# Fitting a minibinder to an EthD domain protein

Our target is an EthD domain-containing protein from Alphaproteobacteria: MIKMSFAVYRRPDLTQEQFLDHWFNIHAPIAKKYAKALRIRRYVQLHGGDYEAARQMTQSRGCQPPHDGVVEIWWDSEEDRLAGAASPEGQEGGRLLQADELNFCDMSRSSVMFGVERVIIDELDG

And here is our starting binder, 89 residues long: GSSAYDAKVALELVKIILEDLEDKGKSEIRKYRDTLKDILERGIENAGDDEKKKKKKAIKLLEAIEEAEKKDDDDDLVDKLLDILDEAQ

Folding the sequences together gives this model.
């Protein structure tokens, strides 16, 4: 499996609540509609908040300001991801997802990576 | 010139949102009036020269949302907006 991790900062004119609401209630439905065509196997939004730990760690380590969320998306392989993206319906979904990002994301501050998970500890019951 | 976010994109996004509201509950549109207006305003602003019909439709949608907001009455708004989207132009 290959995974995309996209750390996202909100548009500076939005509150955190407005950002999270658009992401979950507007953007996620677009992803759901096109998930099969894009060959997405798993889609997870990590919603940020006003956590004291994030503020403290940012200050103590001199980090960039905390991002507002992370989307994580899994495919079976890079070949499947590319095939989904190249399909007619996948192209439509990709275009709409990218266009909608302008409504709530500050992409100039955001960062995307791709990788393969290496599980070190797994004590979750699910 | 044409941009990635034009009148066609705005209309498509509004349609997806409205169809999702049919499943979630049409009264939820009250929470999204500002979002829908922002999407439509961006689509109108960025409409290409070849999108005059789509631009007019986006303006009609925006006017319907503003009228519902003025009356503080959203009871029929999802259906009104879907009817506008389905109009032949």
């Amino acid at each position: 499996m290959i995974k995309m991790s996209f750390a996202v900062y909100r548009r500076p004119d939005l509150t955190q609540e407005q950002f999270l609401d658009h992401w979950f209630n507007i953007h996620a439905p677009i992803a759901k509609k096109y998930a099969k065509a894009l060959r997405i196997r798993r889609y997870v939004q990590l919603h940020g908040g006003d956590y004291e730990a994030a503020r403290q760690m940012t200050q103590s380590r001199g980090c960039q300001p905390p991002h507002d969320g992370v989307v994580e998306i899994w495919w079976d392989s890079e070949e499947d991801r590319l095939a989904g993206a190249a399909s007619p319906e996948g192209q439509e979904g990709g275009r709409l997802l990218q266009a909608d990002e302008l409504n709530f994301c500050d992409m100039s501050r955001s960062s995307v990576m791709f990788g393969v998970e290496r599980v070190i500890i797994d004590e979750l019951d699910g | 010139g044409s941009s990635a976010y034009d009148a066609k994109v705005a209309l498509e996004l509004v349609k997806i949102i409205l169809e999702d509201l049919e499943d979630k509950g049409k009264s939820e549109i009250r929470k999204y009036r500002d979002t829908l207006k922002d999407i439509l305003e961006r689509g109108i602003e960025n409409a290409g020269d070849d999108e005059k019909k789509k631009k007019k439709k986006a303006i009609k949608l925006l006017e319907a949302i503003e009228e519902a907001e003025k009356k503080d009455d959203d009871d029929d708004l999802v259906d009104k907006l879907l009817d506008i989207l389905d109009e032949a132009q």

The site is mostly helical. On one side, target I26, P29 and I30 offer a nonpolar patch. On the other, target L96, A99 and L102 lie among the polar R95, D100 and N103, with R11 on a nearby loop. The binder meets this surface with its opening loop and first two helices.

Every structure and binding effect here is computed, and none is measured in a laboratory. At each step, a script swaps binder residues in the best design so far, and we compare the variant with that design.

## The edge around target R95

We begin with A4L+S27A+D86K. These sit in the opening loop, helix 2 and helix 4, and none has a lasting contact with the target. As a result of the swaps, predicted affinity roughly holds, and we stay with the starting design. The new L4 rests on target Q98 and A99, and binder V9 meets target L96, but binder E12 loses its salt bridge to target R95. Perhaps gains and loss cancel.

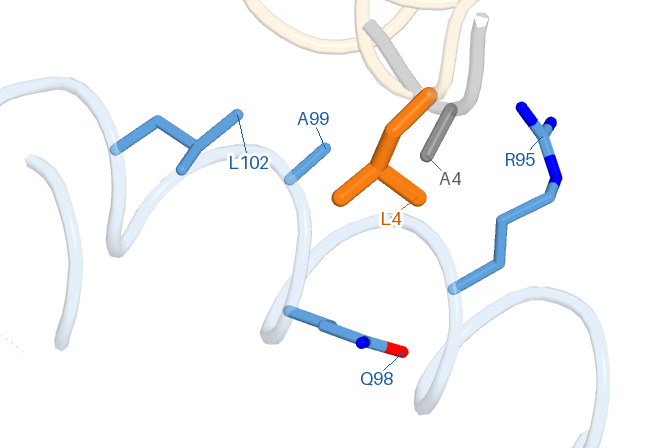
A4L beside target R95, Q98, A99 and L102, with the old side chain gray, the new one orange and the target's residues blue. In every panel, a dashed line is a polar contact in that particular model; only those that persist from model to model count as bonds in the text.

Next is E12K+D38F. In helix 1, E12 pairs with target R95 and leans on L96, while D38 in helix 2 has no regular partner. The model suggests that these swaps leave affinity lower than before, so we drop them. No reliable binding arrangement emerges. A lysine facing an arginine could be repelled, though D38F may contribute too.

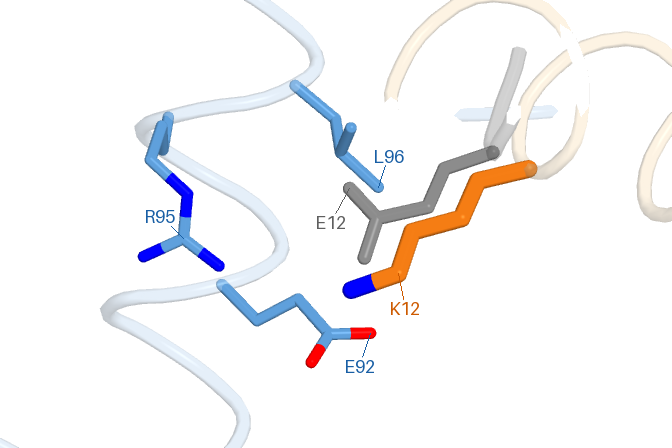
E12K with target E92, R95 and L96.

Now take E12R+E19R+R42L. E12 has that same salt bridge, E19 in helix 1 grazes target K33, and R42 in helix 2 hydrogen-bonds to target N103, close to the positive R11. The bottom line is poorer predicted binding, and we keep none of it. The binder's placement is uncertain, but new arginines near target R95 and K33 may bring repulsion, and a leucine side chain cannot hydrogen-bond.

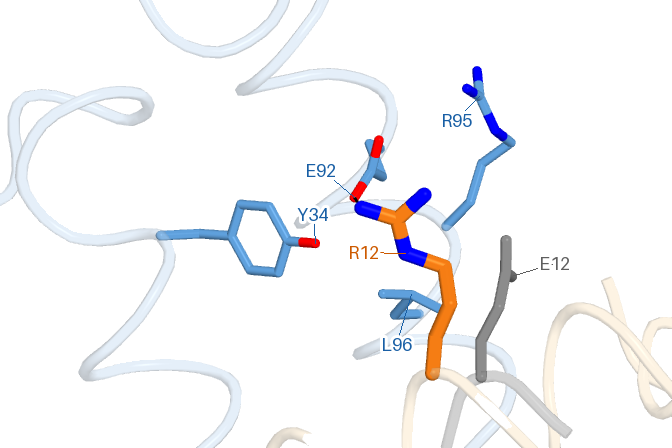
E12R with target Y34, E92, R95 and L96.

## In and around the patch at target N25 and I26

Consider D20R, in helix 1, where the aspartate lies against target P29. This swap leaves the binder's modelled hold tighter, and we carry it forward. R20 hydrogen-bonds to the backbone of target N25 and lies along I26, so its reach probably helps in this pose. Other contacts rearrange as well: binder D6 gains a salt bridge to target R95, and binder Y32 moves its hydrogen bond from target N25 to D21.

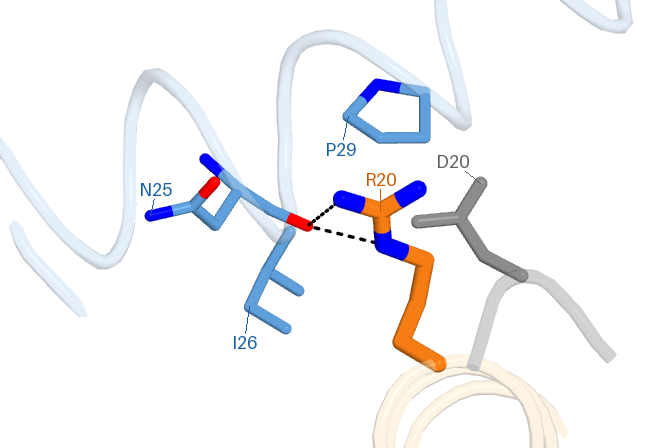
D20R with target N25, I26 and P29.

What about Y32A? This helix 2 tyrosine bonds to target D21 and covers I26. In the variant, predicted recognition of the target is poorer, so tyrosine stays. The model cannot place the binder with confidence. Alanine removes both ring and hydroxyl, probably leaving too little side chain to reach the patch.

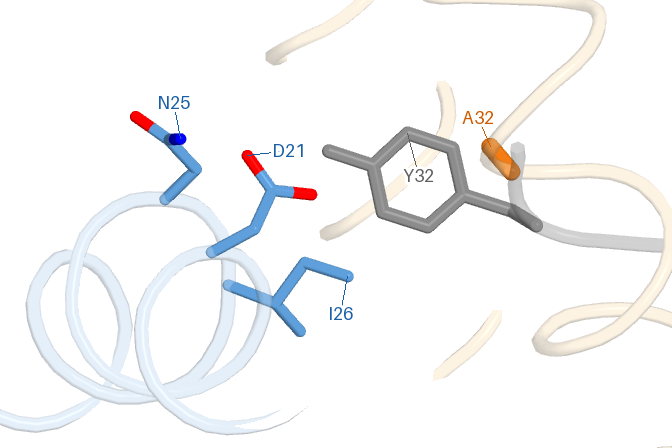
Y32A with target D21, N25 and I26.

Next door is R33V, at an arginine with no persistent target contact. As a result of this swap, computed affinity decreases, and we retain arginine. Valine does not engage the target either. Binder E12 now sits near the similarly charged target E92, but the contacts offer no direct explanation.

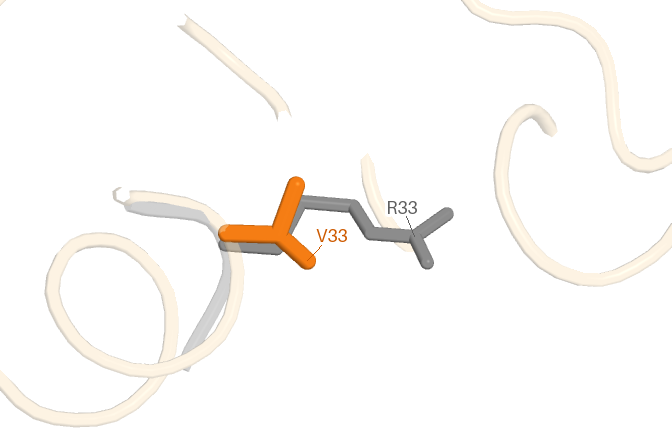
R33V, with no target residue close enough to draw.

Then comes K8M+R20F+Y32M. K8 in helix 1 currently has no stable partner, while R20 and Y32 both touch target I26 and hydrogen-bond to target N25 and D21, respectively. The model suggests that this leaves affinity far lower than before, and we discard it. There is no trustworthy pose to inspect. Neither phenylalanine nor methionine can donate those hydrogen bonds, a plausible cost, though we cannot divide the blame.

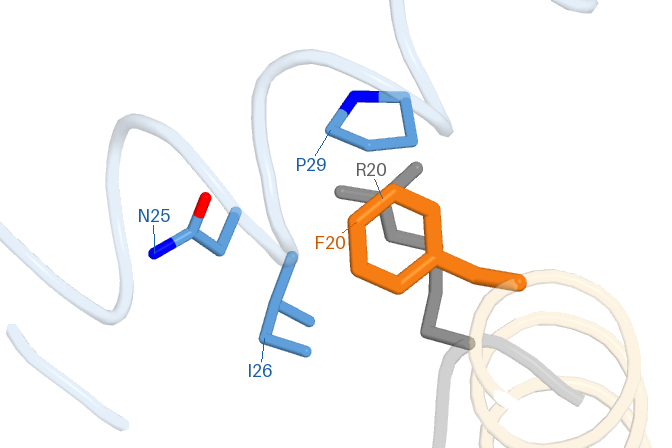
R20F with target N25, I26 and P29.

## The surface at target A99, L102 and N103

We turn to Y5L+I16V+R42V. Y5, in the opening loop, lies over target A99 and L102 and hydrogen-bonds to N103. Binder I16 in helix 1 meets target I30, and binder R42 leans on target L102. The bottom line is much poorer predicted binding, so all three stay as they were. The complex is left unresolved. Every swap shortens a contacting side chain, which may strip away too much packing at once.

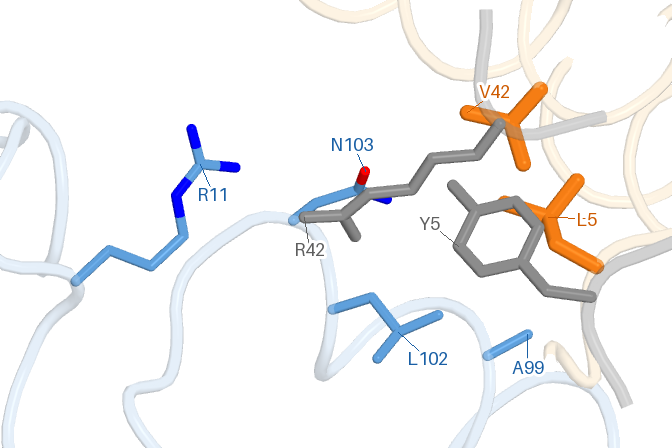
Y5L+R42V with target R11, A99, L102 and N103.

In the same area we have A4I+V9T+I39V. A4 skims target R95 and A99, V9 in helix 1 sits against target R95 and L96, and I39 in helix 2 meets target N103. Together, the swaps leave the predicted hold tighter, giving a new best design so far.

I4 settles against target R95, Q98 and A99, while T9 and V39 make only light contact. Binder Y5 adds a hydrogen bond to the backbone of target A99. A better-seated loop may be the reason, but leucine at position 4 made similar contacts without a net gain, so we cannot credit I4 alone.

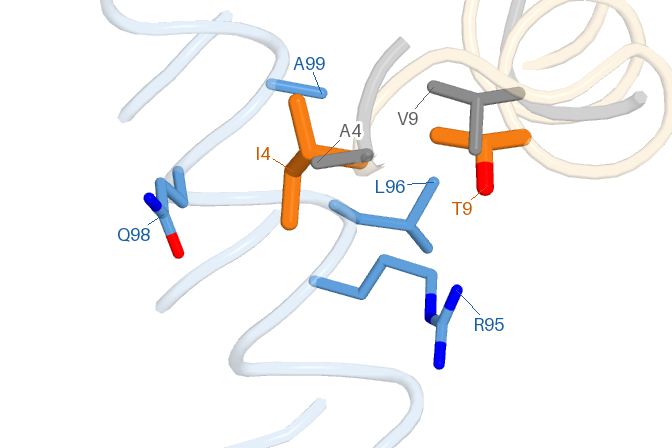
A4I+V9T with target R95, L96, Q98 and A99.

## The middle of the interface

Now look at L13I+K24N+T35G. In helix 1, L13 touches target L96, A99 and D100, and K24 touches target N25. T35 in helix 2 meets target N103. In this variant, modelled recognition is better, and we adopt all three.

The binder shifts its pose. I13 lies against target I30 and D100, N24 comes free, and G35 just brushes target H22 and I26. Binder I16 regains target K33, while binder R20 loses its bond to target N25. The altered branching at 13 and the missing side chain at 35 may allow a more comfortable fit.

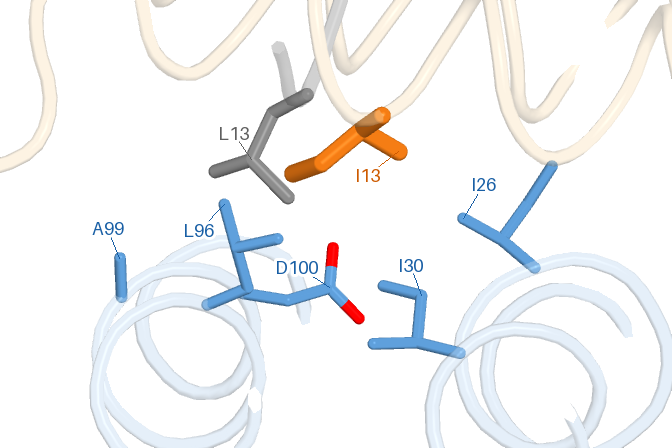
L13I with target I26, I30, L96, A99 and D100.

Our next step is K31I+V39A, both in helix 2. K31 brushes target D21 and N25, and V39 lightly touches target H22, I26, D100 and N103. The bottom line is far poorer computed binding, so we pass on both. No convincing pose appears. Such faint contacts hardly explain so large a loss, though these residues might also support the binder's own structure.

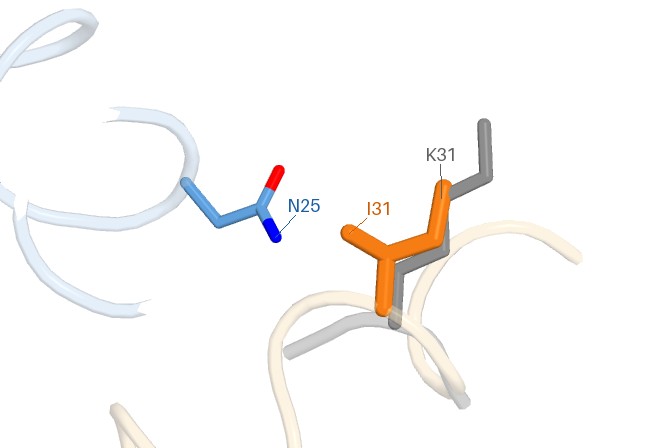
K31I laid onto the earlier design's pose, with target N25.

Take T9M+I13F+L36I. T9 now hydrogen-bonds to target R95, I13 fits against target I30 and D100, and L36 in helix 2 rests on target I26. The model suggests that this leaves affinity much lower, and we set it aside. Without a dependable structure, we can only infer that phenylalanine may crowd the centre, while methionine gives up threonine's hydroxyl. L36I could matter too.

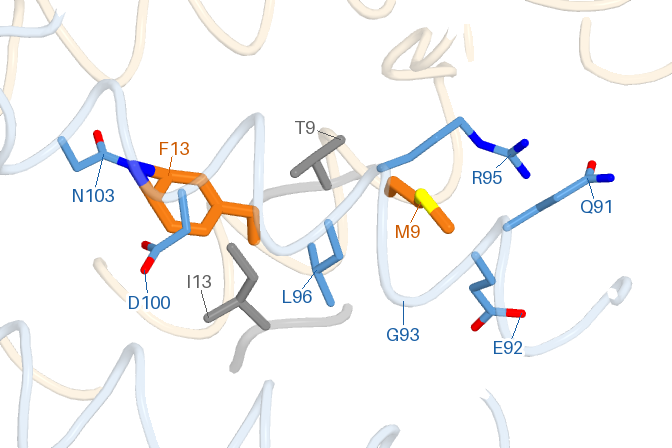
T9M+I13F with target residues including R95, L96, D100 and N103.

## Along target P29 and across to N103

Here is I17L, in helix 1, where isoleucine touches target I26 and P29. The swap leaves the predicted hold far looser, so we do not take it. Leucine touches the very same residues, so the contacts do not explain the result. One possibility is that this spot prefers a side chain that branches right beside the backbone, at the beta carbon.

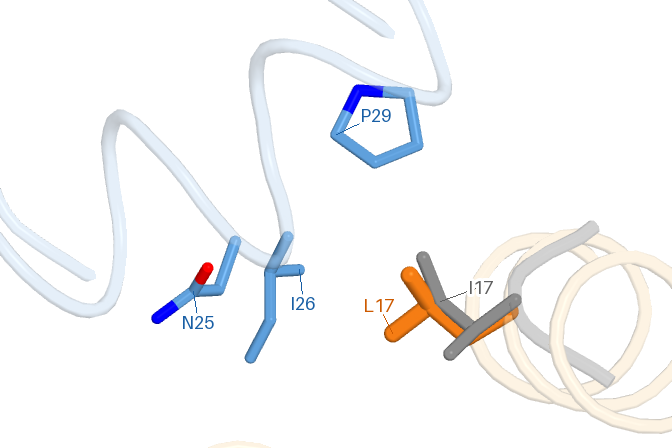
I17L with target N25, I26 and P29.

Now consider I17V+R20D. I17 has those same partners, and R20, since the pose shifted, lies on target P29 near the positive target K32. As a result of the pair, predicted affinity increases, and both go forward.

V17 keeps the beta branch and the contact with target I26. D20 stays on target P29 and forms a salt bridge with K32, plausibly turning repulsion into attraction. Notice that we have undone D20R: which residue suits this position seems to depend on the pose.

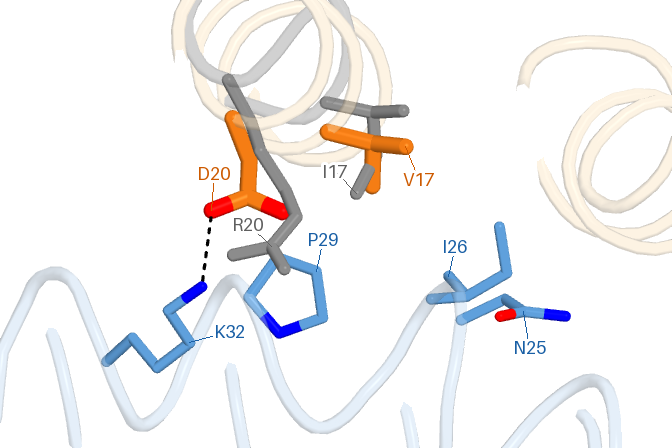
I17V+R20D with target N25, I26, P29 and K32.

Next comes Y5H+D20F. Y5 spreads over target A99, L102 and N103, hydrogen-bonding to the last, and D20 engages target P29 and K32. In this variant, recognition is predicted to be poorer, and we keep neither swap. H5 preserves the hydrogen bond without the packing, while F20 touches target P29 and K32 without a salt bridge. Either loss could be responsible.

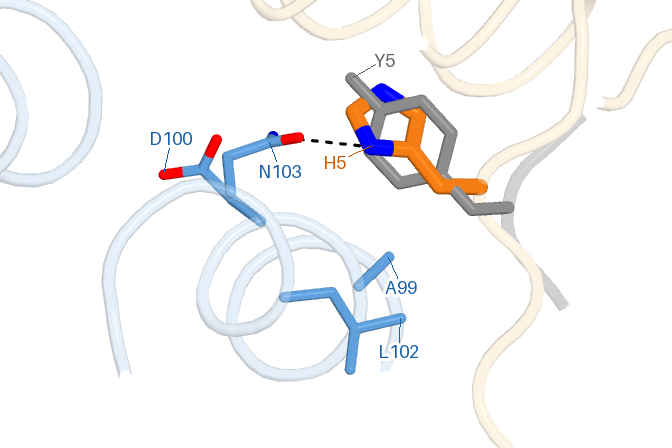
Y5H with target A99, D100, L102 and N103.

## The binder's second helix

We move to Y32H+D38A. Y32 now rests on target N25, and D38 grazes target N103. The bottom line is improved predicted binding, making this the best design so far. H32 and A38 keep those same contacts, so the cause is unclear. A smaller polar ring might suit target N25, or alanine might steady the helix.

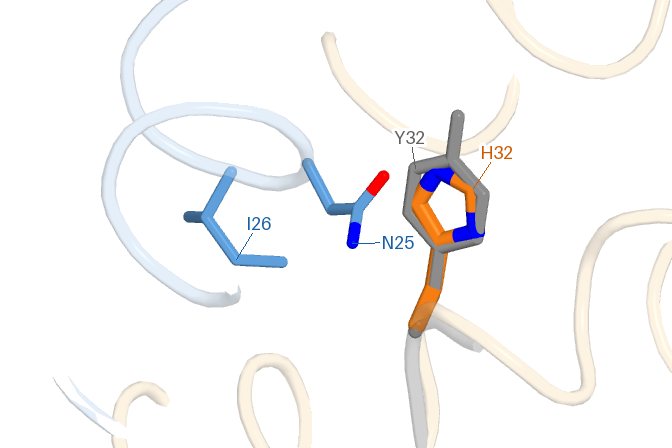
Y32H with target N25 and I26.

Then we have Y5N+G35Q+R42M. Y5 still covers target A99, L102 and N103, and G35 skims target H22 and I26. Binder R42 leans on target L102, hydrogen-bonding to its backbone and to N103. These swaps leave the modelled hold much looser, and we leave them behind.

N5 retains only the bond to target N103, and M42 scarcely reaches the target. Q35 gains contact with target D21, H22 and I26, and binder E19 pairs with target K33. The losses around target L102 probably outweigh those additions, or glutamine may itself be too bulky here.

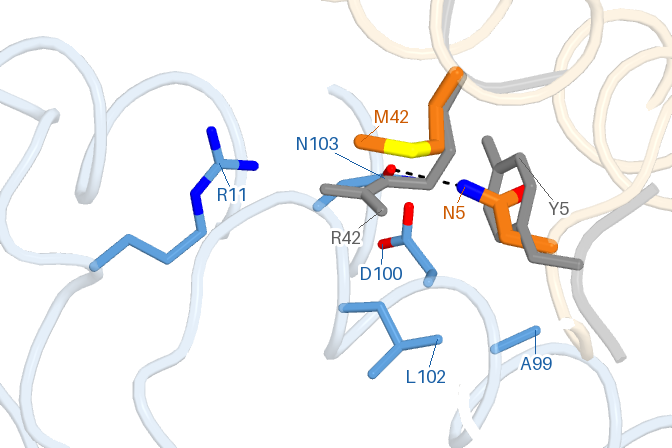
Y5N+R42M with target R11, A99, D100, L102 and N103.

Consider S27D, at a serine that makes no sustained contact with the target. In this variant, predicted recognition is essentially intact, and with no clear gain we keep serine. The aspartate finds no partner either, which is probably why the added charge matters little.

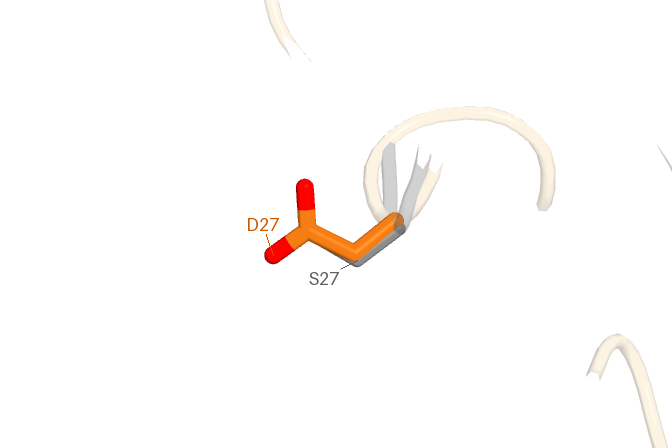
S27D, with no target residue near enough to show.

## The whole interface

The overall best design carries A4I+V9T+L13I+I17V+K24N+Y32H+T35G+D38A+I39V. It is predicted to bind far better than the start, with a confidently modelled interface.

Here is its sequence: GSSIYDAKTALEIVKIVLEDLEDNGKSEIRKHRDGLKAVLERGIENAGDDEKKKKKKAIKLLEAIEEAEKKDDDDDLVDKLLDILDEAQ

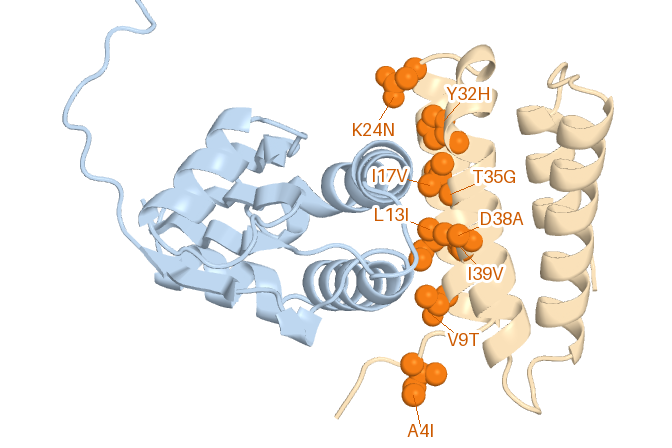
The whole final complex, with the target pale blue, the binder pale orange and side chains that differ from the start as orange spheres.

So what does this target want? Most swaps come in groups, so our reading is provisional. Around target A99, L102 and N103, the predictions favor binder side chains that both pack and hydrogen-bond, namely Y5 and R42. Beside target R95, they favor a hydroxyl at binder position 9 and an acid at 12. In the final pose, another acid at binder position 20 complements target K32.

Over target I26, P29 and I30, they favor aliphatic side chains: binder I13, I16, V17 and L36, with beta branching apparently important at 17. Near target N25, they favor a ring with a polar group at binder position 32, alongside K31, whose backbone supplies a hydrogen bond. Binder position 35 seems best kept small.

The predictions argue against positive charge at binder position 12, phenylalanine at 13 or 20, leucine at 17, alanine at 32, valine at 33, and trimming Y5 or R42. What they favor is a closely fitted nonpolar centre, with hydrogen bonds and opposite charges along its edges.